# Side-chain swaps in a nanobody directed at an SCP2 domain-containing protein

Target, an SCP2 domain-containing protein or one domain of it: MNAKEKLRALVEKMNREPAHIAEEKDRVFQFDLKESGSIQVQFKDGKAYMIEEATEEPNVTLKMNDESFIKMLNDDLNTTMAFMSGKLKVDGSMGLAMKLQQLVKEYKEVS

Starting nanobody (VHH): QVQLQESGGGLVQAGGSLRLSCATSTHLSSLIGIAWFRQAPGKEREFVAVLVPALDATDYANSVKNRFTISRDNAKNTVYLQMNSLKPEDTAVYYCAALERGDSPRYPSTYNNWGQGTQVTVSS

Backbone model:
Amino acid sequence: MNAKEKLRALVEKMNREPAHIAEEKDRVFQFDLKESGSIQVQFKDGKAYMIEEATEEPNVTLKMNDESFIKMLNDDLNTTMAFMSGKLKVDGSMGLAMKLQQLVKEYKEVS
Amino acid sequence: QVQLQESGGGLVQAGGSLRLSCATSTHLSSLIGIAWFRQAPGKEREFVAVLVPALDATDYANSVKNRFTISRDNAKNTVYLQMNSLKPEDTAVYYCAALERGDSPRYPSTYNNWGQGTQVTVSS
């Protein structure tokens, strides 16, 4: 499954089981993926929306290659080590980057 | 703009210790990273250590691992560099720098706020 397909599957899962995103503030996450380009996920009114044309103003932008992104969505990326080594770049709040990692972890437990 | 002020430099014998302080004008939690760099005469600025507050994570240059420790006091908006087992090759001006954008934390070019530096001289 490629990076876009993995993200779409996660967004669909979030909307099927919205408990972990119900209290999320309205925000736009942008992913600048080396191979797949820029993709956004918008949280709005307790729902998640995948935006494949990066048209919204992002609150945080995460920059990495597609392999690292797929690992992150599988809860297989050490985000701290990726940032320290330069594999992950963050433009905006590091706290929001950590929030995303927590959401991925929570939805991994939702089978 | 974040203001940074280093202190604690001086002259020390090889094998000795010093603790550097970096006072910041803002809460440490508002910064992506706070780092120490050093510059010996005729050399480029080199990475020493970084602290990333949101991750509660630290990293070090190989040349200083196990001798230097970076730490913080959030209440005082201050970052410290404890330098033990000092060697003459540690002689340099030490700079504190703040990273406000989440670029690669080991490169001086990613830092846009710098202190004026504090001299550390290690005599043999």

The site combined a hydrophobic helical patch on the target (Thr80, Phe83, Met84, Met94, Met98) with a strand bearing Lys89 and Val90. The nanobody met it mainly through its CDR2 and CDR3 loops. Numbering is sequential along each chain and follows no antibody scheme. All structures were computed, and every effect came from comparing predicted interfaces rather than from measurement.

## CDR3 and its neighbours

Relative to the starting design, the first running best, T58F, G102I and P105W weakened the predicted association. Binder Thr58 had grazed target Met84, Gly102 had formed a backbone hydrogen bond with target Val90, and Pro105 had rested on target Phe83 and Met84. The variant had no reliable pose. Three larger side chains may have crowded the interface, but their effects could not be separated.

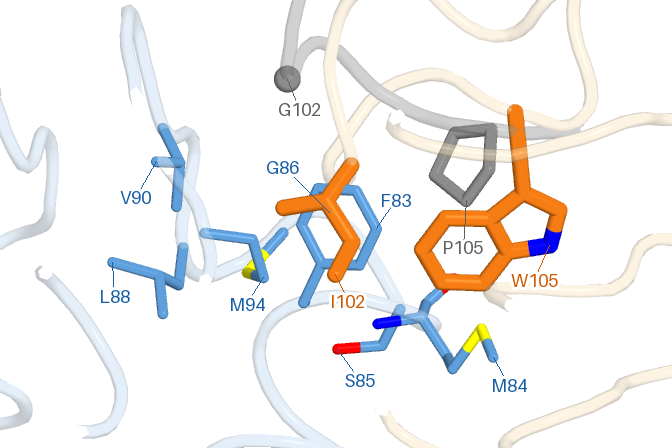
G102I and P105W, laid onto the earlier pose near target Phe83, Met84 and Val90, with old side chains gray, new ones orange and target residues blue. Only one of the repeated predictions is pictured each time, with dashes for its possible hydrogen bonds; some don't hold up in repeat predictions, and the text doesn't count them.

The I32T, V50S and P105I variant was predicted to bind worse. Binder Ile32, in CDR1, had leaned on target Phe83, and Val50 had brushed target Met84. No dependable pose remained. Small hydroxyl-bearing side chains probably suited this greasy surface poorly, although Pro105 was lost as well.

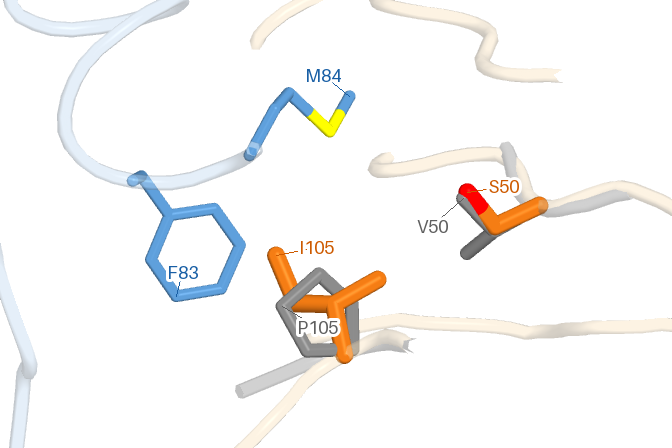
P105I and V50S, laid onto the earlier pose beside target Phe83 and Met84.

L55V with G102R in the binder was expected to lower affinity. Leu55 had reached target Thr80, Phe83, Met94 and Met98. Valine has a shorter reach, and arginine brought a charge next to target Val90. Either could explain why the variant could not be placed with confidence.

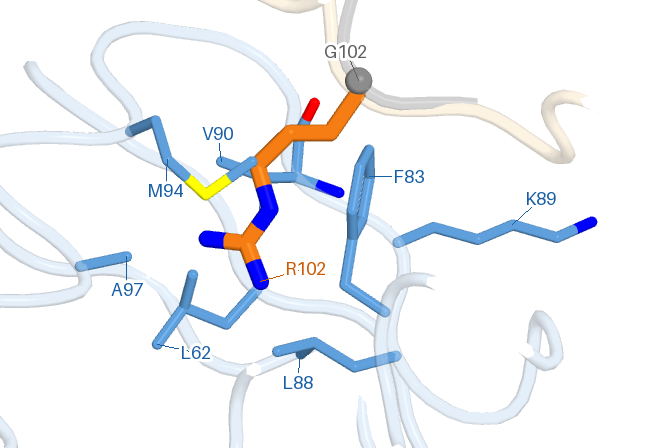
G102R, laid onto the earlier pose near target Phe83, Val90 and Met94.

Next to the running best, the A57G, D103F and S104A variant bound worse in the model. Binder Asp103 had formed a salt bridge with target Lys89, which phenylalanine cannot replace. Ala57 had only skimmed target Thr80 and Met84, and Ser104 target Gly86 and Lys89. The lost charge pair was thus a plausible cause, though the new pose was too uncertain to show it.

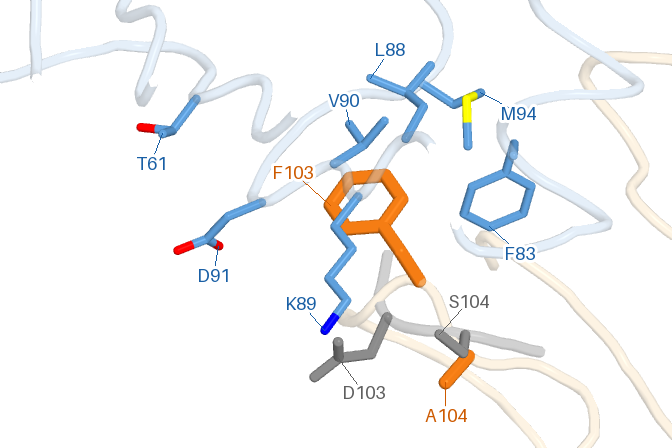
D103F and S104A, laid onto the earlier pose near target Lys89, Val90 and Asp91.

Under R101K and D103G, the computed interface became weaker. Binder Arg101 had paired with target Asp91, and Asp103 with target Lys89. Lysine kept the positive charge, whereas glycine removed the negative one and could have loosened the loop. No firm pose emerged.

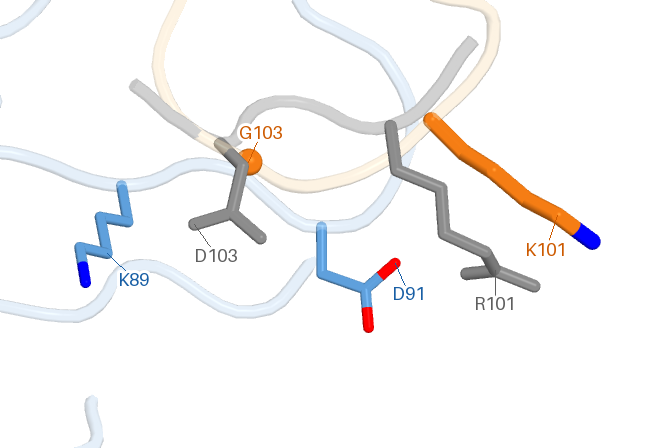
D103G and R101K, with target Lys89 and Asp91.

The P105V variant, built from the running best, was predicted to be the weaker binder. This single swap was enough to leave the pose uncertain. Valine is also hydrophobic, so proline probably offered something more: a ring that fitted target Phe83 and Met84 while restraining the CDR3 backbone.

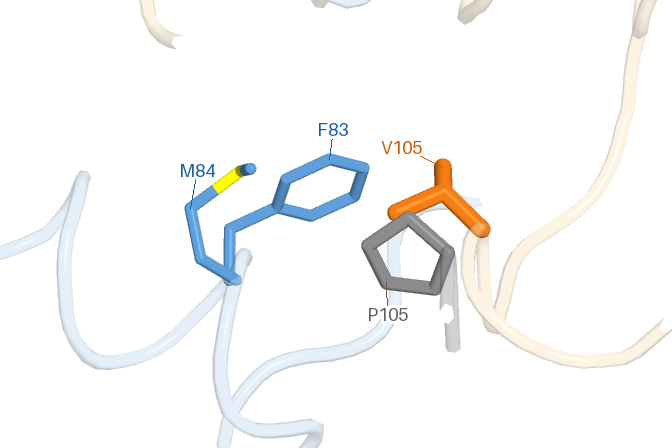
P105V, with target Phe83 and Met84.

Relative to the running best, L99M and N112D strengthened the predicted association, and both were carried forward. Binder Met99 touched target Phe83 only lightly, as leucine had, and position 112 made no lasting target contact with either side chain. These contacts did not explain the gain.

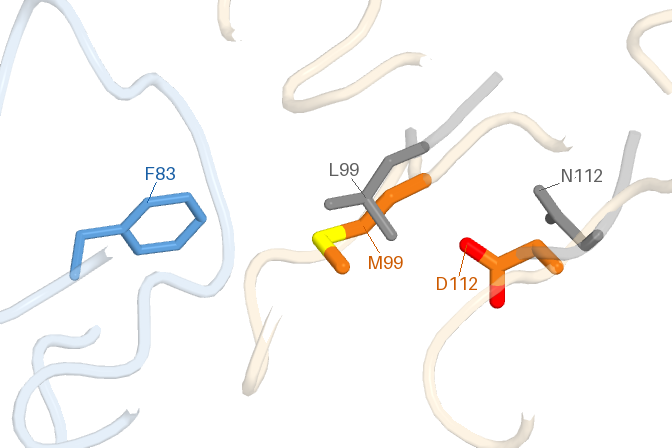
L99M and N112D, with target Phe83.

## CDR2 and the helical patch

The L55Y and G102T variant was predicted to bind far worse. In the new running best, binder Leu55 lay against target Thr80, Met94 and Met98, and Gly102 kept its backbone bond to target Val90. The variant lacked a credible pose. Tyrosine may have fitted the methionine-lined patch badly, or the branched threonine may have strained CDR3.

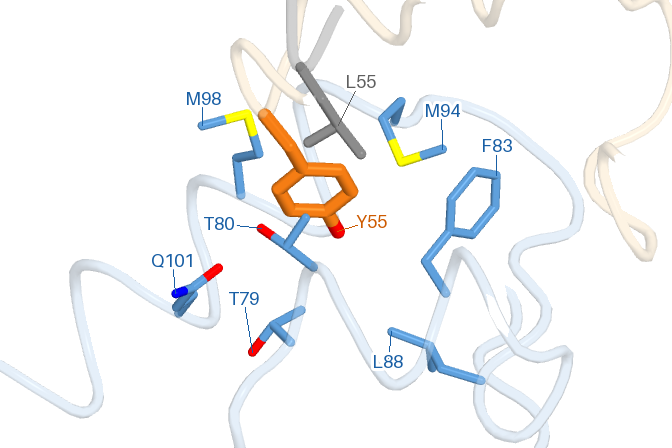
L55Y, with target Thr80, Phe83, Met94 and Met98.

L55F with S104D was expected to lower affinity sharply, and the pose was again unresolved. Phenylalanine preserved the hydrophobicity of binder Leu55, suggesting that shape might also matter there. However, Asp104 added a second acid beside Asp103, where serine had scarcely met the target, and could equally have been responsible.

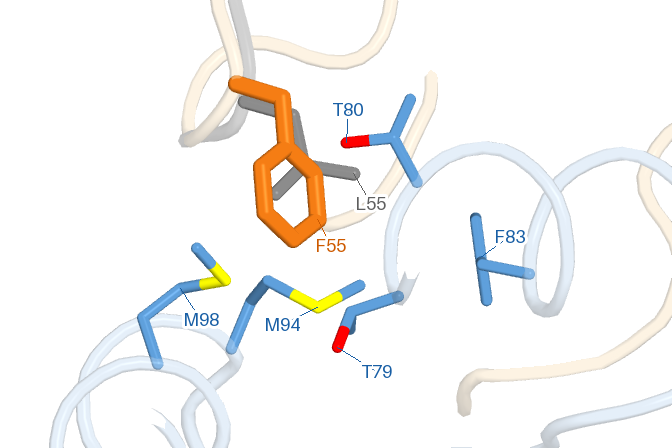
L55F, laid onto the earlier pose near target Thr80, Phe83, Met94 and Met98.

Next to the running best, the L55Q and S104L variant bound far worse in the model, with no trustworthy placement. Glutamine put a polar amide where leucine had met the target's methionines, a likely mismatch. The accompanying swap added bulk near target Gly86 and Lys89.

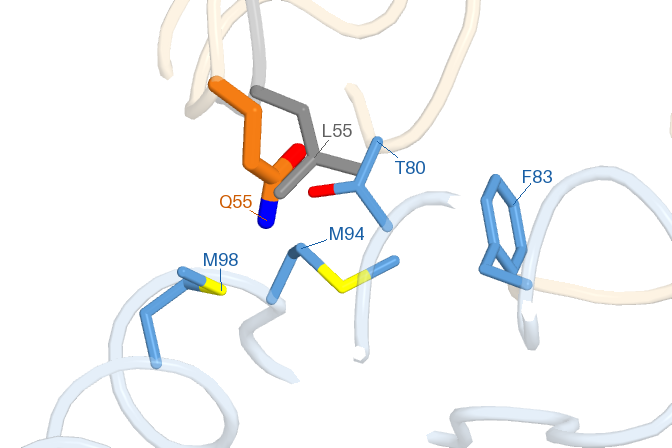
L55Q, with target Thr80, Phe83, Met94 and Met98.

Under L55G, A57F and D103E, the computed interface became much weaker and its geometry uncertain. Glycine removed the leucine's packing surface, phenylalanine enlarged a marginal contact with target Thr80 and Met84, and glutamate lengthened the partner of target Lys89. Every replacement of binder Leu55 had fared badly, although none was tested alone.

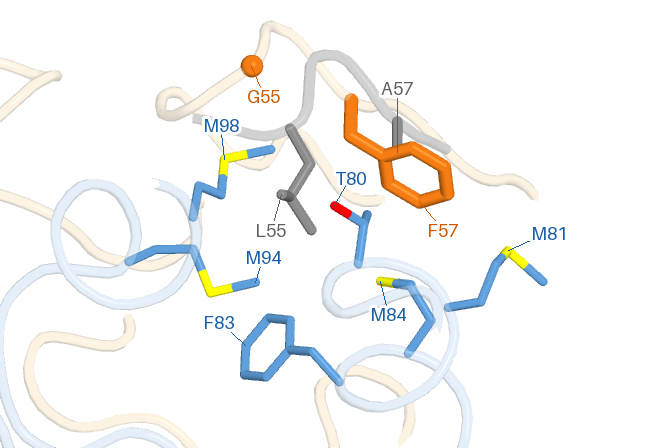
L55G and A57F, with target Thr80, Phe83, Met84, Met94 and Met98.

The I32L, A54Y and D103E variant, built from the running best, was the weaker predicted binder. Leu32 kept the contact with target Phe83 and added Met94, while Tyr54 kept alanine's contact with target Met94 and added Gly95. Glu103 still lay against target Lys89, but its salt bridge moved to target Lys63. The extra packing brought no net benefit, perhaps because the longer acid had changed partners.

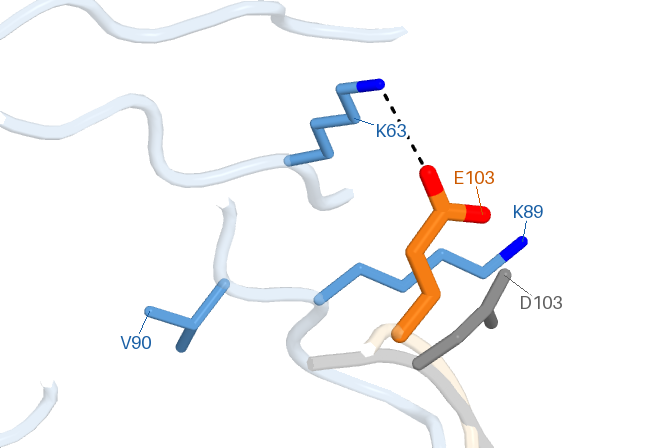
D103E, with target Lys63, Lys89 and Val90.

## The loop tips and the target strand

Relative to the running best, G102W greatly strengthened the predicted association and was carried forward. Glycine had offered only its backbone hydrogen bond to target Val90. Tryptophan preserved that bond and packed against target Phe83, Val90 and Met94, its broad ring apparently covering hydrophobic surface that glycine left unused. Binder Ala57 also settled onto target Met84, and Met99 onto target Phe83, while Ala54 and Leu55 lost their packing on target Met94. The earlier losses with isoleucine, arginine and threonine at 102, all accompanied by other swaps, had therefore not meant that glycine was required.

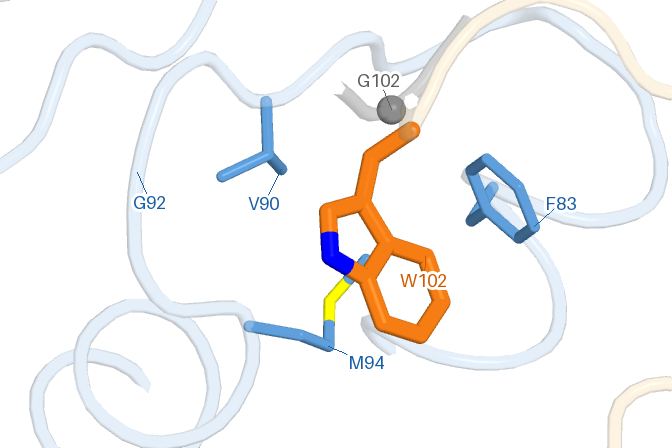
G102W, with target Phe83, Val90, Gly92 and Met94.

The M99L, W102G and D103G variant was predicted to bind far worse, and no clear pose was found. This step undid the tryptophan's packing, reverted the methionine lying on target Phe83 and removed the salt bridge to target Lys89. Adjacent glycines may also have made CDR3 too flexible.

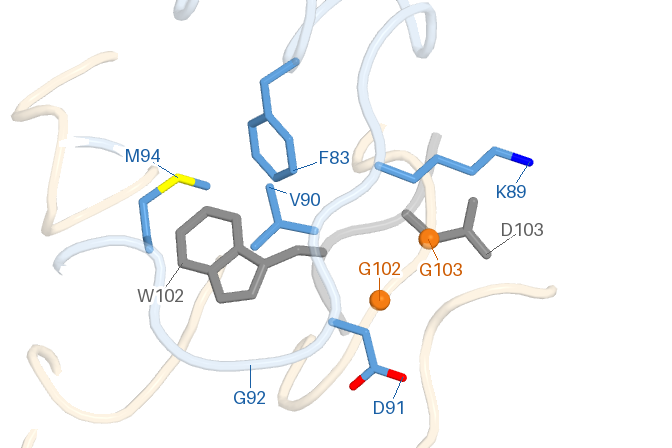
W102G and D103G, with target Phe83, Lys89, Val90 and Met94.

V50I, D103L and S104Y in the binder were expected to lower affinity substantially. Leucine could not reproduce the charge pairing of Asp103 with target Lys89. The other swaps enlarged residues that had only grazed the target, Val50 at Met84 and Ser104 at Gly86 and Lys89. Without a reliable pose, lost charge and crowding could not be told apart.

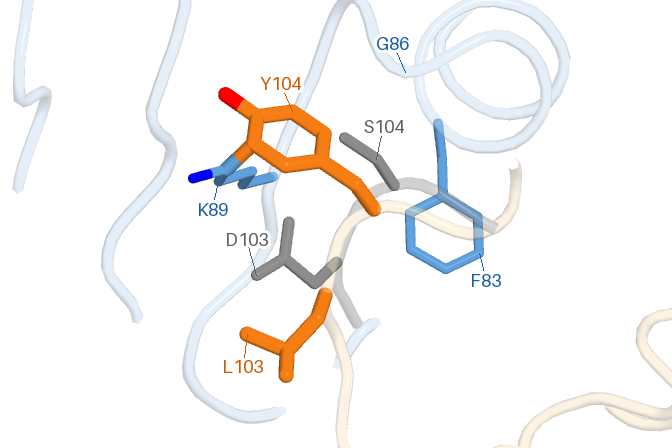
S104Y and D103L, with target Phe83, Gly86 and Lys89.

Next to the running best, the A54I, R101K and Y107A variant bound better in the model, and all three swaps were kept. None of these binder positions held a steady target contact before or after, as the initial salt bridge from Arg101 had already lapsed. The contacts left this gain unexplained.

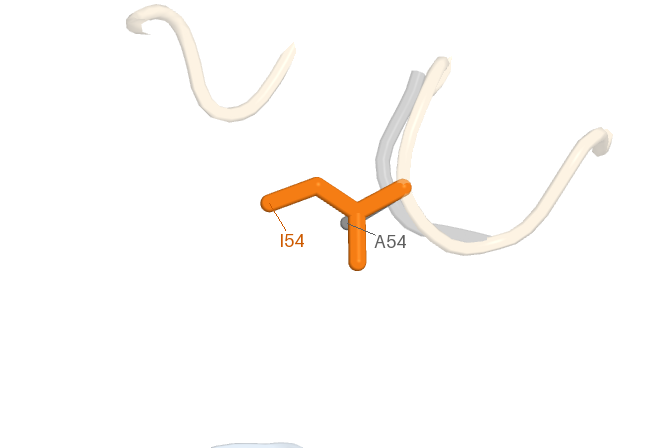
A54I, with no target residue close enough to be drawn.

## The assembled interface

The best design overall carried A54I, L99M, R101K, G102W, Y107A and N112D. Its interface was confidently modelled, and it was predicted to bind far better than the start.

Final nanobody: QVQLQESGGGLVQAGGSLRLSCATSTHLSSLIGIAWFRQAPGKEREFVAVLVPILDATDYANSVKNRFTISRDNAKNTVYLQMNSLKPEDTAVYYCAAMEKWDSPRAPSTYDNWGQGTQVTVSS

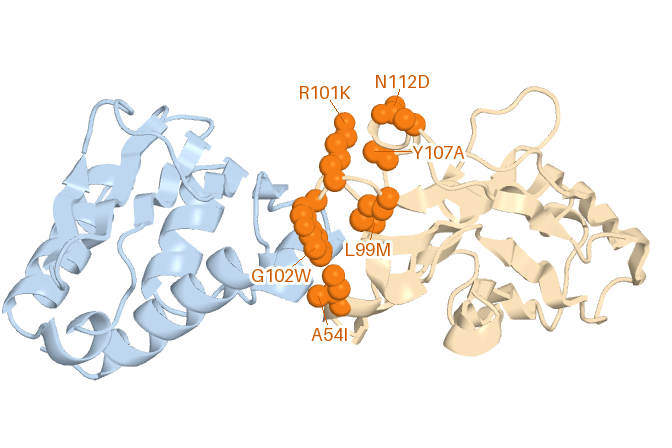
The whole final complex, with the target pale blue, the binder pale orange and the side chains that differ from the start as orange spheres.

The predictions favored hydrophobic coverage of the target's helical patch, joined to polar anchoring on its strand. The clearest preference was for a large aromatic at binder position 102, where tryptophan spanned target Phe83, Val90 and Met94 and kept the backbone bond to Val90. Proline was preferred at 105, against target Phe83 and Met84. Less directly, the results supported leucine at 55, against target Thr80, Phe83 and Met98, and the short acid aspartate at 103, paired with target Lys89. Binder Val52 and Ala57 on target Met84, and Met99 on target Phe83, completed the nonpolar surface.

The changes to avoid were replacing Pro105 and reverting Trp102 and, on the evidence of combined swaps only, altering Leu55, removing or lengthening the acid at 103, and adding bulk at 104.